User: The target is a NIPSNAP protein from Alphaproteobacteria.

Target sequence: MSGYVYLAHLSIPRDMEDAFNALYDSGYVPNLLQVPGVRACRRFKLEWSDSEMPEYLAFYEVDSPDVPKSAAWKEASVRCGWAEKIRPHLTTRRHGLFRELSQAESEAASAIPPGT

Starting nanobody, numbered sequentially along the chain: QVQLVESGGGLVQAGGSLRLSCAVSGRLSSGYSDGWFRQAPGKEREFVATIRSSDGSTLYADSVKGRFTISRDTAKNMVFLQMNSLKIEDTALYYCAVKQWYRIRGTGSWLAIYYWGQGTQVTVSS

Predicted starting complex, target first:
């Protein structure tokens, strides 16, 4: 059974970070957790990188690739004022939907031929 | 431990109405939503409606908007689904559900857990 994750890589000017994190944690994430098929959200701040990388990562575990595109997601995502208060200040916005590789896919990519 | 008991299902003619009820016990005091899902034979379980504990905000599947209304009586721990203008394609086993979410302490992470009832059958005939 494959899992799916939806990632948001975001950057915002330093003087907006407190407002960004406060609204994310108090409004945006709790609203999205109501959406059918959202199982978890984890948020991270960059500690180091070997190249340019957005400073904030949001990581949603979802039941299908369609969850972030659903009407329910769109309705929930606008209720906290994110589009008005935060989104205009974001300097990087990158999103992606990833499917967890199956055991068969992972084993085929790294398989070692039988010894005999 | 969350317990959910649905009632109110039955046989109804197309264009008719039914009201489903769900008695809910054992959920945490905050950070949850109550809802309804359904499963027709040979199909995956699908979302119907949800109502959030904190502010009563609702979400509906597109297929039921304007016809179904979710509501609650918080004093009696009851959740309801008013189903109007029923169609043959609404025939399904209807499940009451509670989605409980919580923040893992000391982190920016959230988890959600579903709890399910046994289901109540709605059959819409022509």
């Amino acid at each position: 059974m494959s899992g799916y994750v939806y990632l948001a890589h975001l950057s915002i000017p330093r003087d907006m970070e407190d407002a960004f994190n406060a609204l994310y944690d108090s409004g945006y994430v709790p609203n999205l957790l109501q959406v059918p098929g959202v199982r978890a959200c984890r948020r991270f701040k960059l500690e180091w990188s070997d190249s340019e990388m957005p400073e904030y990562l949001a990581f949603y575990e979802v039941d299908s690739p369609d969850v972030p595109k659903s009407a329910a997601w769109k309705e929930a995502s606008v209720r906290c004022g994110w589009a008005e208060k935060i989104r205009p200040h974001l300097t990087t916005r990158r999103h992606g939907l990833f499917r967890e590789l199956s055991q068969a896919e992972s084993e085929a990519a790294s398989a070692i031929p039988p010894g005999t | 431990q969350v317990q959910l008991v649905e009632s109110g299902g039955g046989l109804v003619q197309a264009g008719g109405s039914l009201r489903l009820s769900c008695a809910v016990s054992g959920r945490l005091s905050s950070g949850y939503s109550d809802g309804w899902f359904r499963q027709a034979p040979g199909k995956e379980r699908e979302f119907v409606a949800t109502i959030r504990s904190s502010d009563g905000s609702t979400l509906y599947a597109d297929s039921v908007k304007g016809r179904f209304t979710i509501s609650r009586d918080t004093a009696k721990n009851m959740v309801f689904l008013q189903m109007n203008s029923l169609k043959i394609e609404d025939t399904a086993l209807y499940y009451c559900a509670v989605k409980q979410w919580y923040r893992i302490r000391g982190t920016g992470s959230w988890l959600a857990i579903y709890y399910w009832g046994q289901g109540t059958q709605v059959t819409v005939s022509s």

All structures and substitution effects here come from computational prediction, not measurement.

The first round is S109T in the binder's CDR3, where serine packs against target R42. What happens?

Advisor: The substitution is predicted to improve binding greatly and is carried forward. T109 still rests against R42 and now hydrogen bonds to it, while binder W110 gains contact with target D25 and C41. Binder S57 loses a backbone hydrogen bond to target Q34. Threonine favors extended backbones, so it may steady CDR3 along the target's strand.

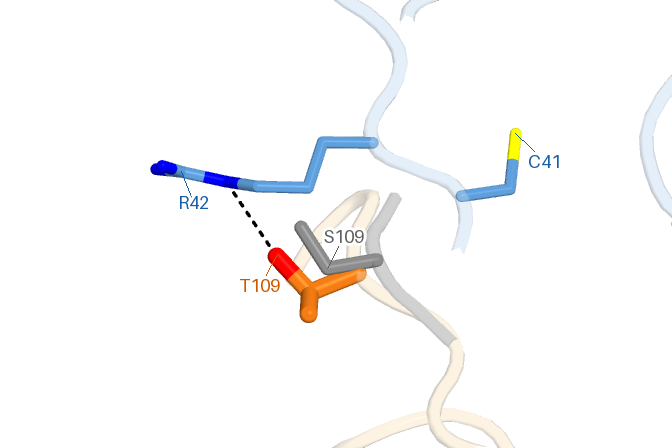
S109T beside target C41 and R42, with the old side chain gray, the new one orange and target residues blue. Here and below, any dashes link polar atoms that lie close in one sampled model; the text goes by what most predictions agree on, which may be fewer bonds.

User: Next is R52F in CDR2. The arginine hydrogen bonds to target N31 and touches Q34. How does phenylalanine fare?

Advisor: It is predicted to impair binding, so R52 stays. The ring reaches Q34 but cannot hydrogen bond to N31. That loss probably outweighs a new salt bridge between binder D55 and target R79.

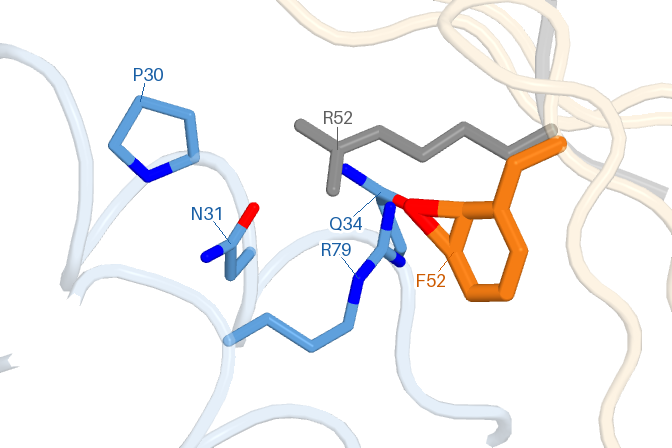
R52F with target P30, N31, Q34 and R79.

User: What about K99Y with G108D, both in CDR3? K99 hydrogen bonds to the backbone of target L33, V35 and V38, and G108 pairs backbone to backbone with target R43.

Advisor: The pair is predicted to be very harmful and is dropped. No reliable binding pose emerges, so there are no new contacts to interpret. Tyrosine is unlikely to replace an ammonium group bonded to several carbonyls, and aspartate may strain the backbone at 108, but the two effects cannot be separated.

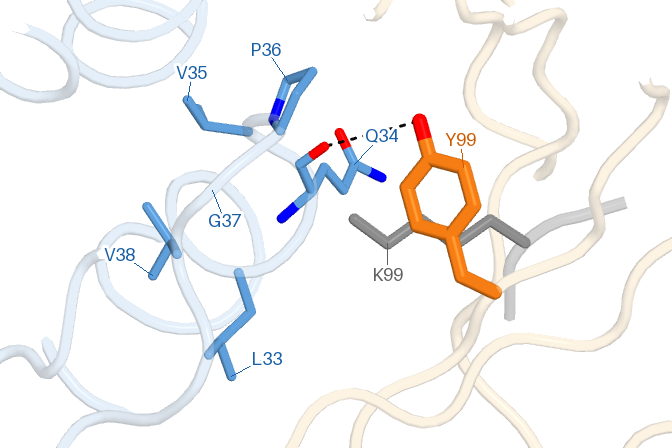
K99Y with target residues L33 through V38.

User: In CDR1, binder S33 lies against target Q34. What does S33T do?

Advisor: Impaired binding is predicted, and serine is retained. T33 only grazes Q34, while binder R52 loses packing against target N31 and binder L59 against target E75. The added methyl group may nudge neighboring side chains out of place.

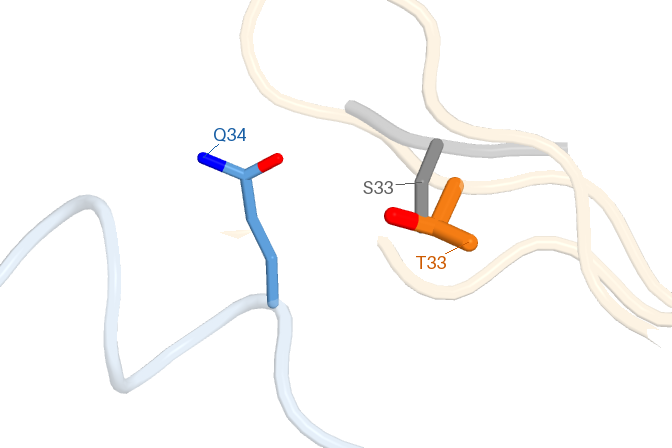
S33T beside target Q34.

User: Now take L111R in CDR3, where leucine only brushes target R39 and A40.

Advisor: This one is predicted to be helpful and joins the best design so far. R111 brushes the same residues plus target E61, and binder S57 regains its backbone bond to target Q34. A positive charge near E61 could be favorable, but no salt bridge appears, so the explanation is tentative.

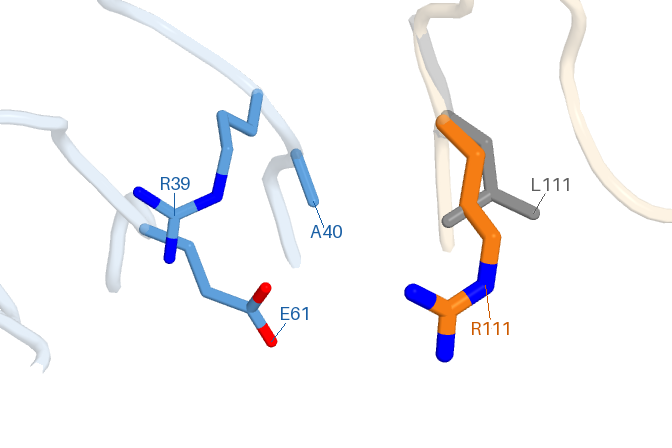
L111R with target R39, A40 and E61.

User: How does K99R fare on its own? The lysine bonds to the backbone of target L33, V35 and V38.

Advisor: It is predicted to impair binding severely, so lysine stays. R99 keeps the bonds to L33 and V38 but misses V35. Elsewhere, binder S57 loses its bond to target Q34, and binder A112 stops packing on target R39. The site seems to need lysine's compact tip, which a broad, flat guanidinium group cannot mimic despite having the same charge.

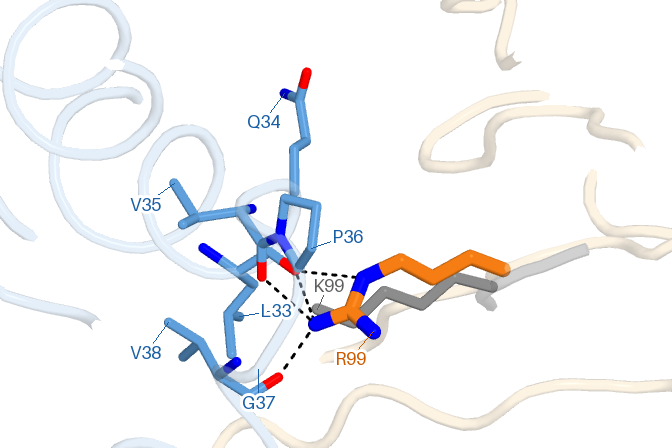
K99R with target residues L33 through V38.

User: The next round combines R52K and T58Q in CDR2. R52 touches target P30, N31 and Q34 and hydrogen bonds to N31, while the T58 backbone bonds to target R79. What is the result?

Advisor: Together they are predicted to improve binding, and both are kept. K52 preserves the N31 bond and Q34 contact but no longer packs against P30 or N31. Q58 makes the same backbone bond as threonine. These contacts do not explain the gain, and this round alone cannot credit either substitution.

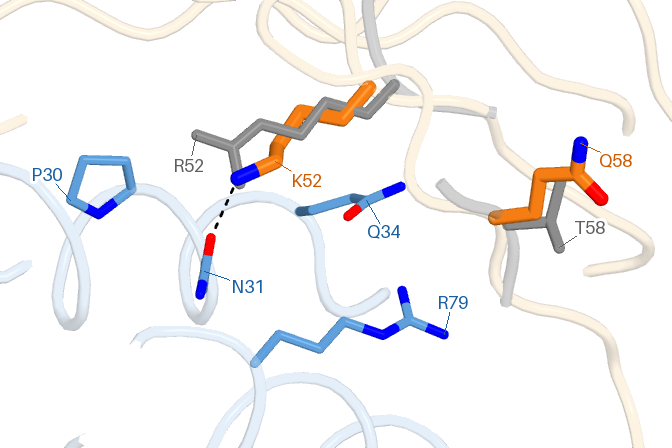
R52K and T58Q with target P30, N31, Q34 and R79.

User: What about L59Y with Y114S? L59, in CDR2, nestles against target Q34, V35 and A72, and Y114, in CDR3, skims target P36 and G37.

Advisor: The combination is predicted to be very harmful and is set aside. Y59 shifts to target E75 and R79, hydrogen bonding to the latter, and S114 has no lasting contact. Binder T50 and S57 lose their hold on target Q34. The ring may be too large for leucine's niche, although Y114S could also contribute.

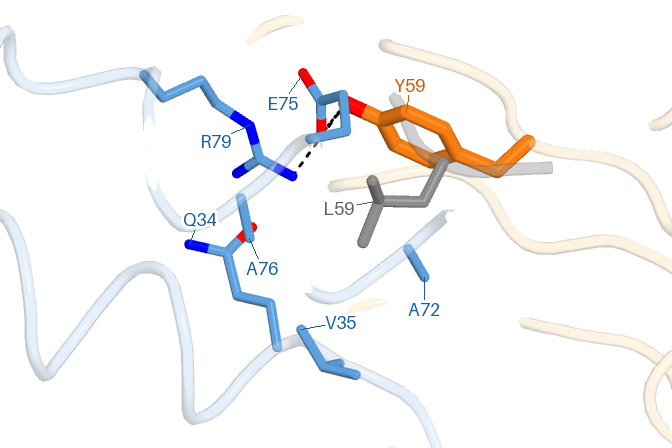
L59Y with target Q34, V35, A72, E75 and R79.

User: Then come S57T in CDR2 and R103K in CDR3. S57 makes a backbone bond to target Q34 and leans on R79, while R103 forms a salt bridge with target D25.

Advisor: These are predicted to impair binding sharply, and neither is kept. T57 still touches R79 but loses the Q34 bond, and the shorter K103 hardly reaches D25. Binder Q58 also loses its bond to R79, and binder L59 its contact with target V35. Either a displaced CDR2 or the broken salt bridge could be responsible.

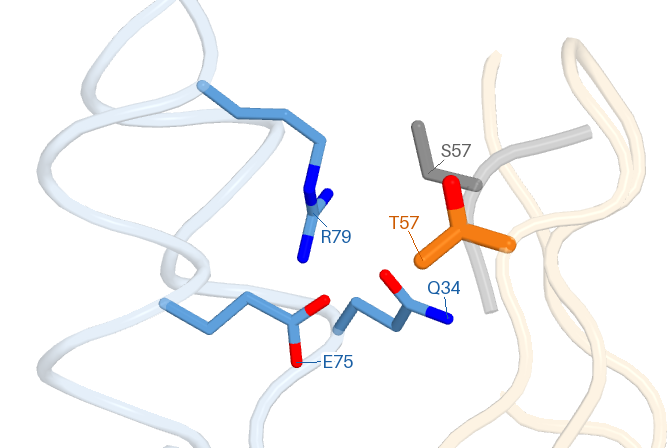
S57T with target Q34, E75 and R79.

User: Binder G56, in CDR2, makes no consistent contact with the target. Does G56D matter?

Advisor: It is predicted to be harmless but brings no clear gain, so glycine stays. D56 does not engage the target either, which probably explains the tolerance. New packing of binder L59 on target A76 and binder K99 on target L33 makes little difference.

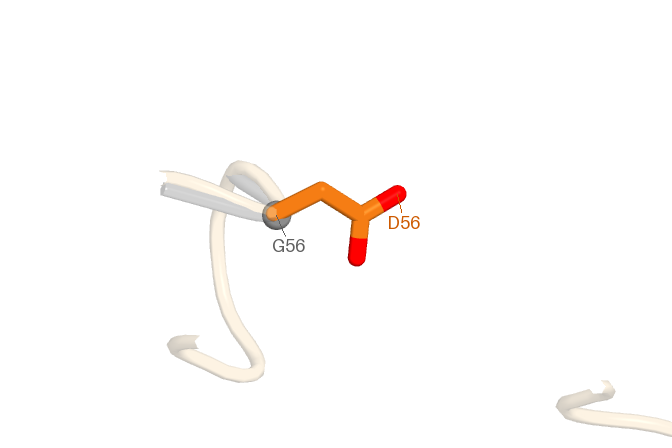
G56D, with no target residue near enough to draw.

User: And Q100E in CDR3, where glutamine has no regular partner on the target?

Advisor: Predicted binding is essentially unchanged, and Q100 remains. The glutamate also stays clear of the target, so its charge probably has little to attract or repel there.

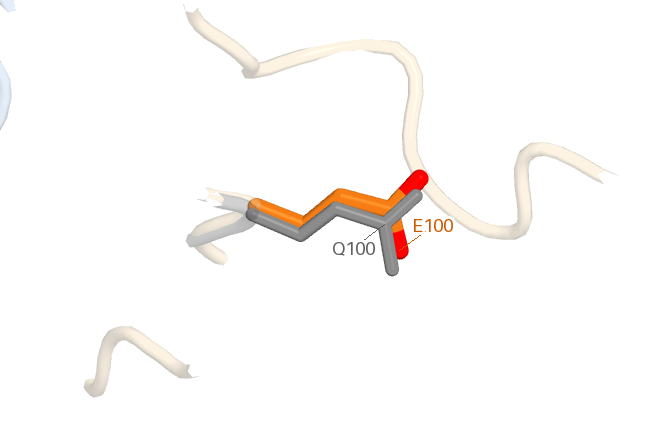
Q100E, with no target residue within drawing range.

User: Suppose Q100E comes with K52R. Binder Q100 has no steady partner, while K52 hydrogen bonds to target N31 and touches Q34.

Advisor: That pairing is predicted to be harmful, so the best design so far stands. E100 remains out of contact, and R52 keeps the N31 bond while adding packing on target P30 and N31. Since Q100E alone is neutral, arginine is the likely cause, suggesting that lysine contributed to the earlier gain with T58Q. The contacts do not show why, as arginine touches more of the target.

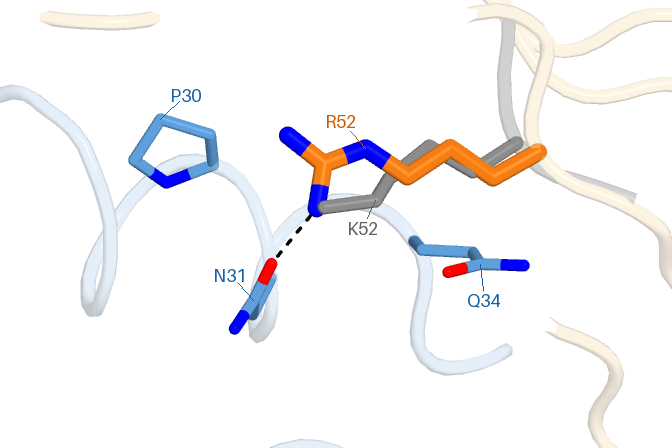
K52R with target P30, N31 and Q34.

User: What does Y102W do? This CDR3 tyrosine has no stable contact with the target.

Advisor: The larger ring is predicted to leave binding about the same and is not adopted. W102 finds no partner either, so the extra surface presumably goes unused. Binder L59 picks up target A76 without evident benefit.

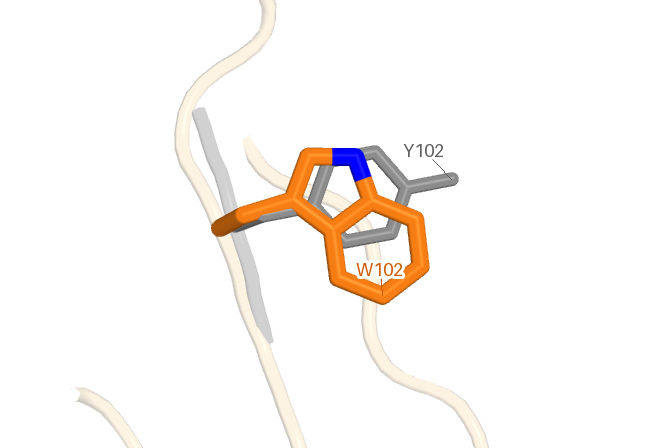
Y102W, with no target residue close enough to show.

User: Back in CDR2, L59 packs against target Q34, V35 and A72. How does L59D fare?

Advisor: It is predicted to impair binding greatly and is discarded. D59 makes only glancing contact with target P36 and A72. Binder T50 and S57 lose target Q34, while binder K52 loses its bond to target N31 and sits near the like charge of target R79. A short, charged side chain probably cannot fill this largely nonpolar niche, letting CDR2 slip.

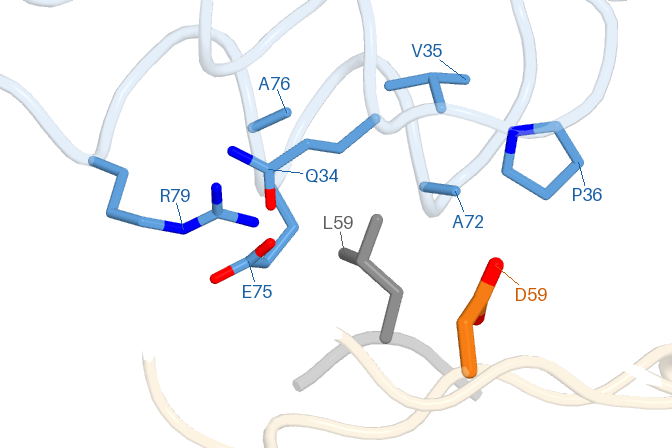
L59D with target Q34, V35, P36, A72 and R79.

User: What if L59H replaces that same leucine, next to target Q34, V35 and A72?

Advisor: Histidine is predicted to be very harmful too, and leucine stays. H59 scarcely touches A72, and binder T50, K52 and S57 lose the same contacts as with aspartate. Taken with the tyrosine variant, this suggests that the niche needs leucine's aliphatic shape, which in turn positions the rest of CDR2.

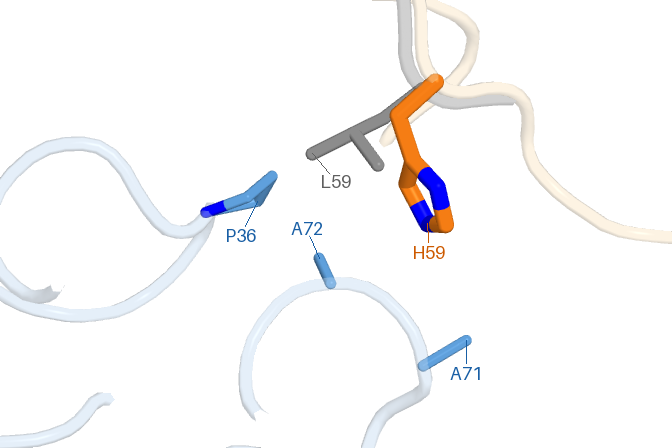
L59H with target P36, A71 and A72, the old binder overlaid on the new pose.

User: Consider S57Y with W110Y. Binder S57 bonds to target Q34 through the backbone and touches R79. In CDR3, W110 covers target D25, V29, L33, C41 and R43 and pairs with the C41 backbone.

Advisor: The two are predicted to impair binding and are not carried forward. Y57 keeps serine's contacts and adds a hydrogen bond to target E75, but binder Q58 loses its R79 bond and binder L59 leaves target V35. Y110 retains the backbone pairing yet packs only on V29 and L33. Reduced coverage at 110 and crowding at 57 are both plausible causes.

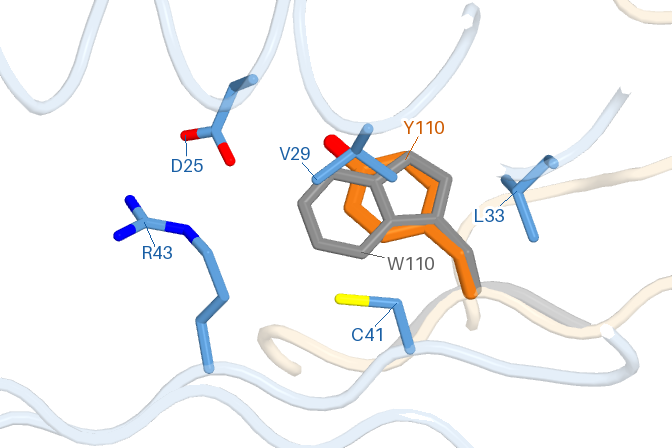
W110Y with target D25, V29, L33, C41 and R43.

User: What about S57V alone, replacing the serine that bonds to target Q34 and rests on R79?

Advisor: A large loss of binding is predicted, so serine is kept. V57 preserves both contacts, but binder Q58 loses its backbone bond to R79, as in the designs with threonine or tyrosine at 57. Larger side chains, perhaps especially those branched near the backbone, may distort this stretch of CDR2.

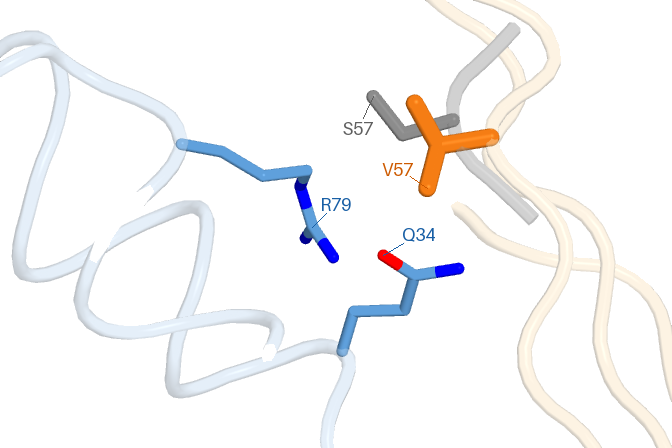
S57V with target Q34 and R79.

User: Which design is best overall, and what does this target want from a binder?

Advisor: The best carries R52K, T58Q, S109T and L111R. It is predicted to bind far better than the starting nanobody, with a confidently modelled interface.

Final sequence: QVQLVESGGGLVQAGGSLRLSCAVSGRLSSGYSDGWFRQAPGKEREFVATIKSSDGSQLYADSVKGRFTISRDTAKNMVFLQMNSLKIEDTALYYCAVKQWYRIRGTGTWRAIYYWGQGTQVTVSS

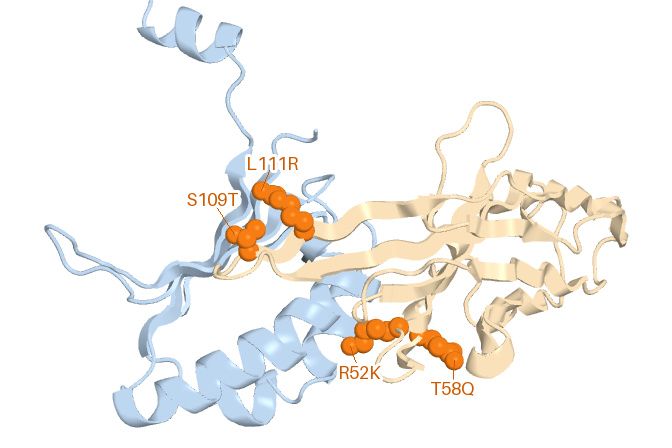
The final complex, with the target pale blue, the binder pale orange and side chains that differ from the start as orange spheres.

The predictions favor a CDR3 that pairs with the target's strand, with binder G108, W110 and A112 bonding backbone to backbone with target R43, C41 and R39. Threonine at 109 engages target R42, tryptophan at 110 supplies broad packing, and arginine suits 111, near target E61. Lysine at 99 fits the backbone of target L33, V35 and V38.

In CDR2, they favor lysine at 52 to bond with target N31, a small serine at 57, and leucine at 59 against target Q34, V35 and A72. Binder Q58 holds target R79 through its backbone. Salt bridges from binder R103 to target D25 and binder K65 to target E75 persist, as does packing by binder F47, T50 and W101, though none is tested in isolation.

The predictions argue against arginine at binder position 99, phenylalanine at 52, threonine at 33, added bulk at 57, and charged or aromatic residues at 59. The substitutions tried at 56, 100 and 102, away from the target, offer no clear gain.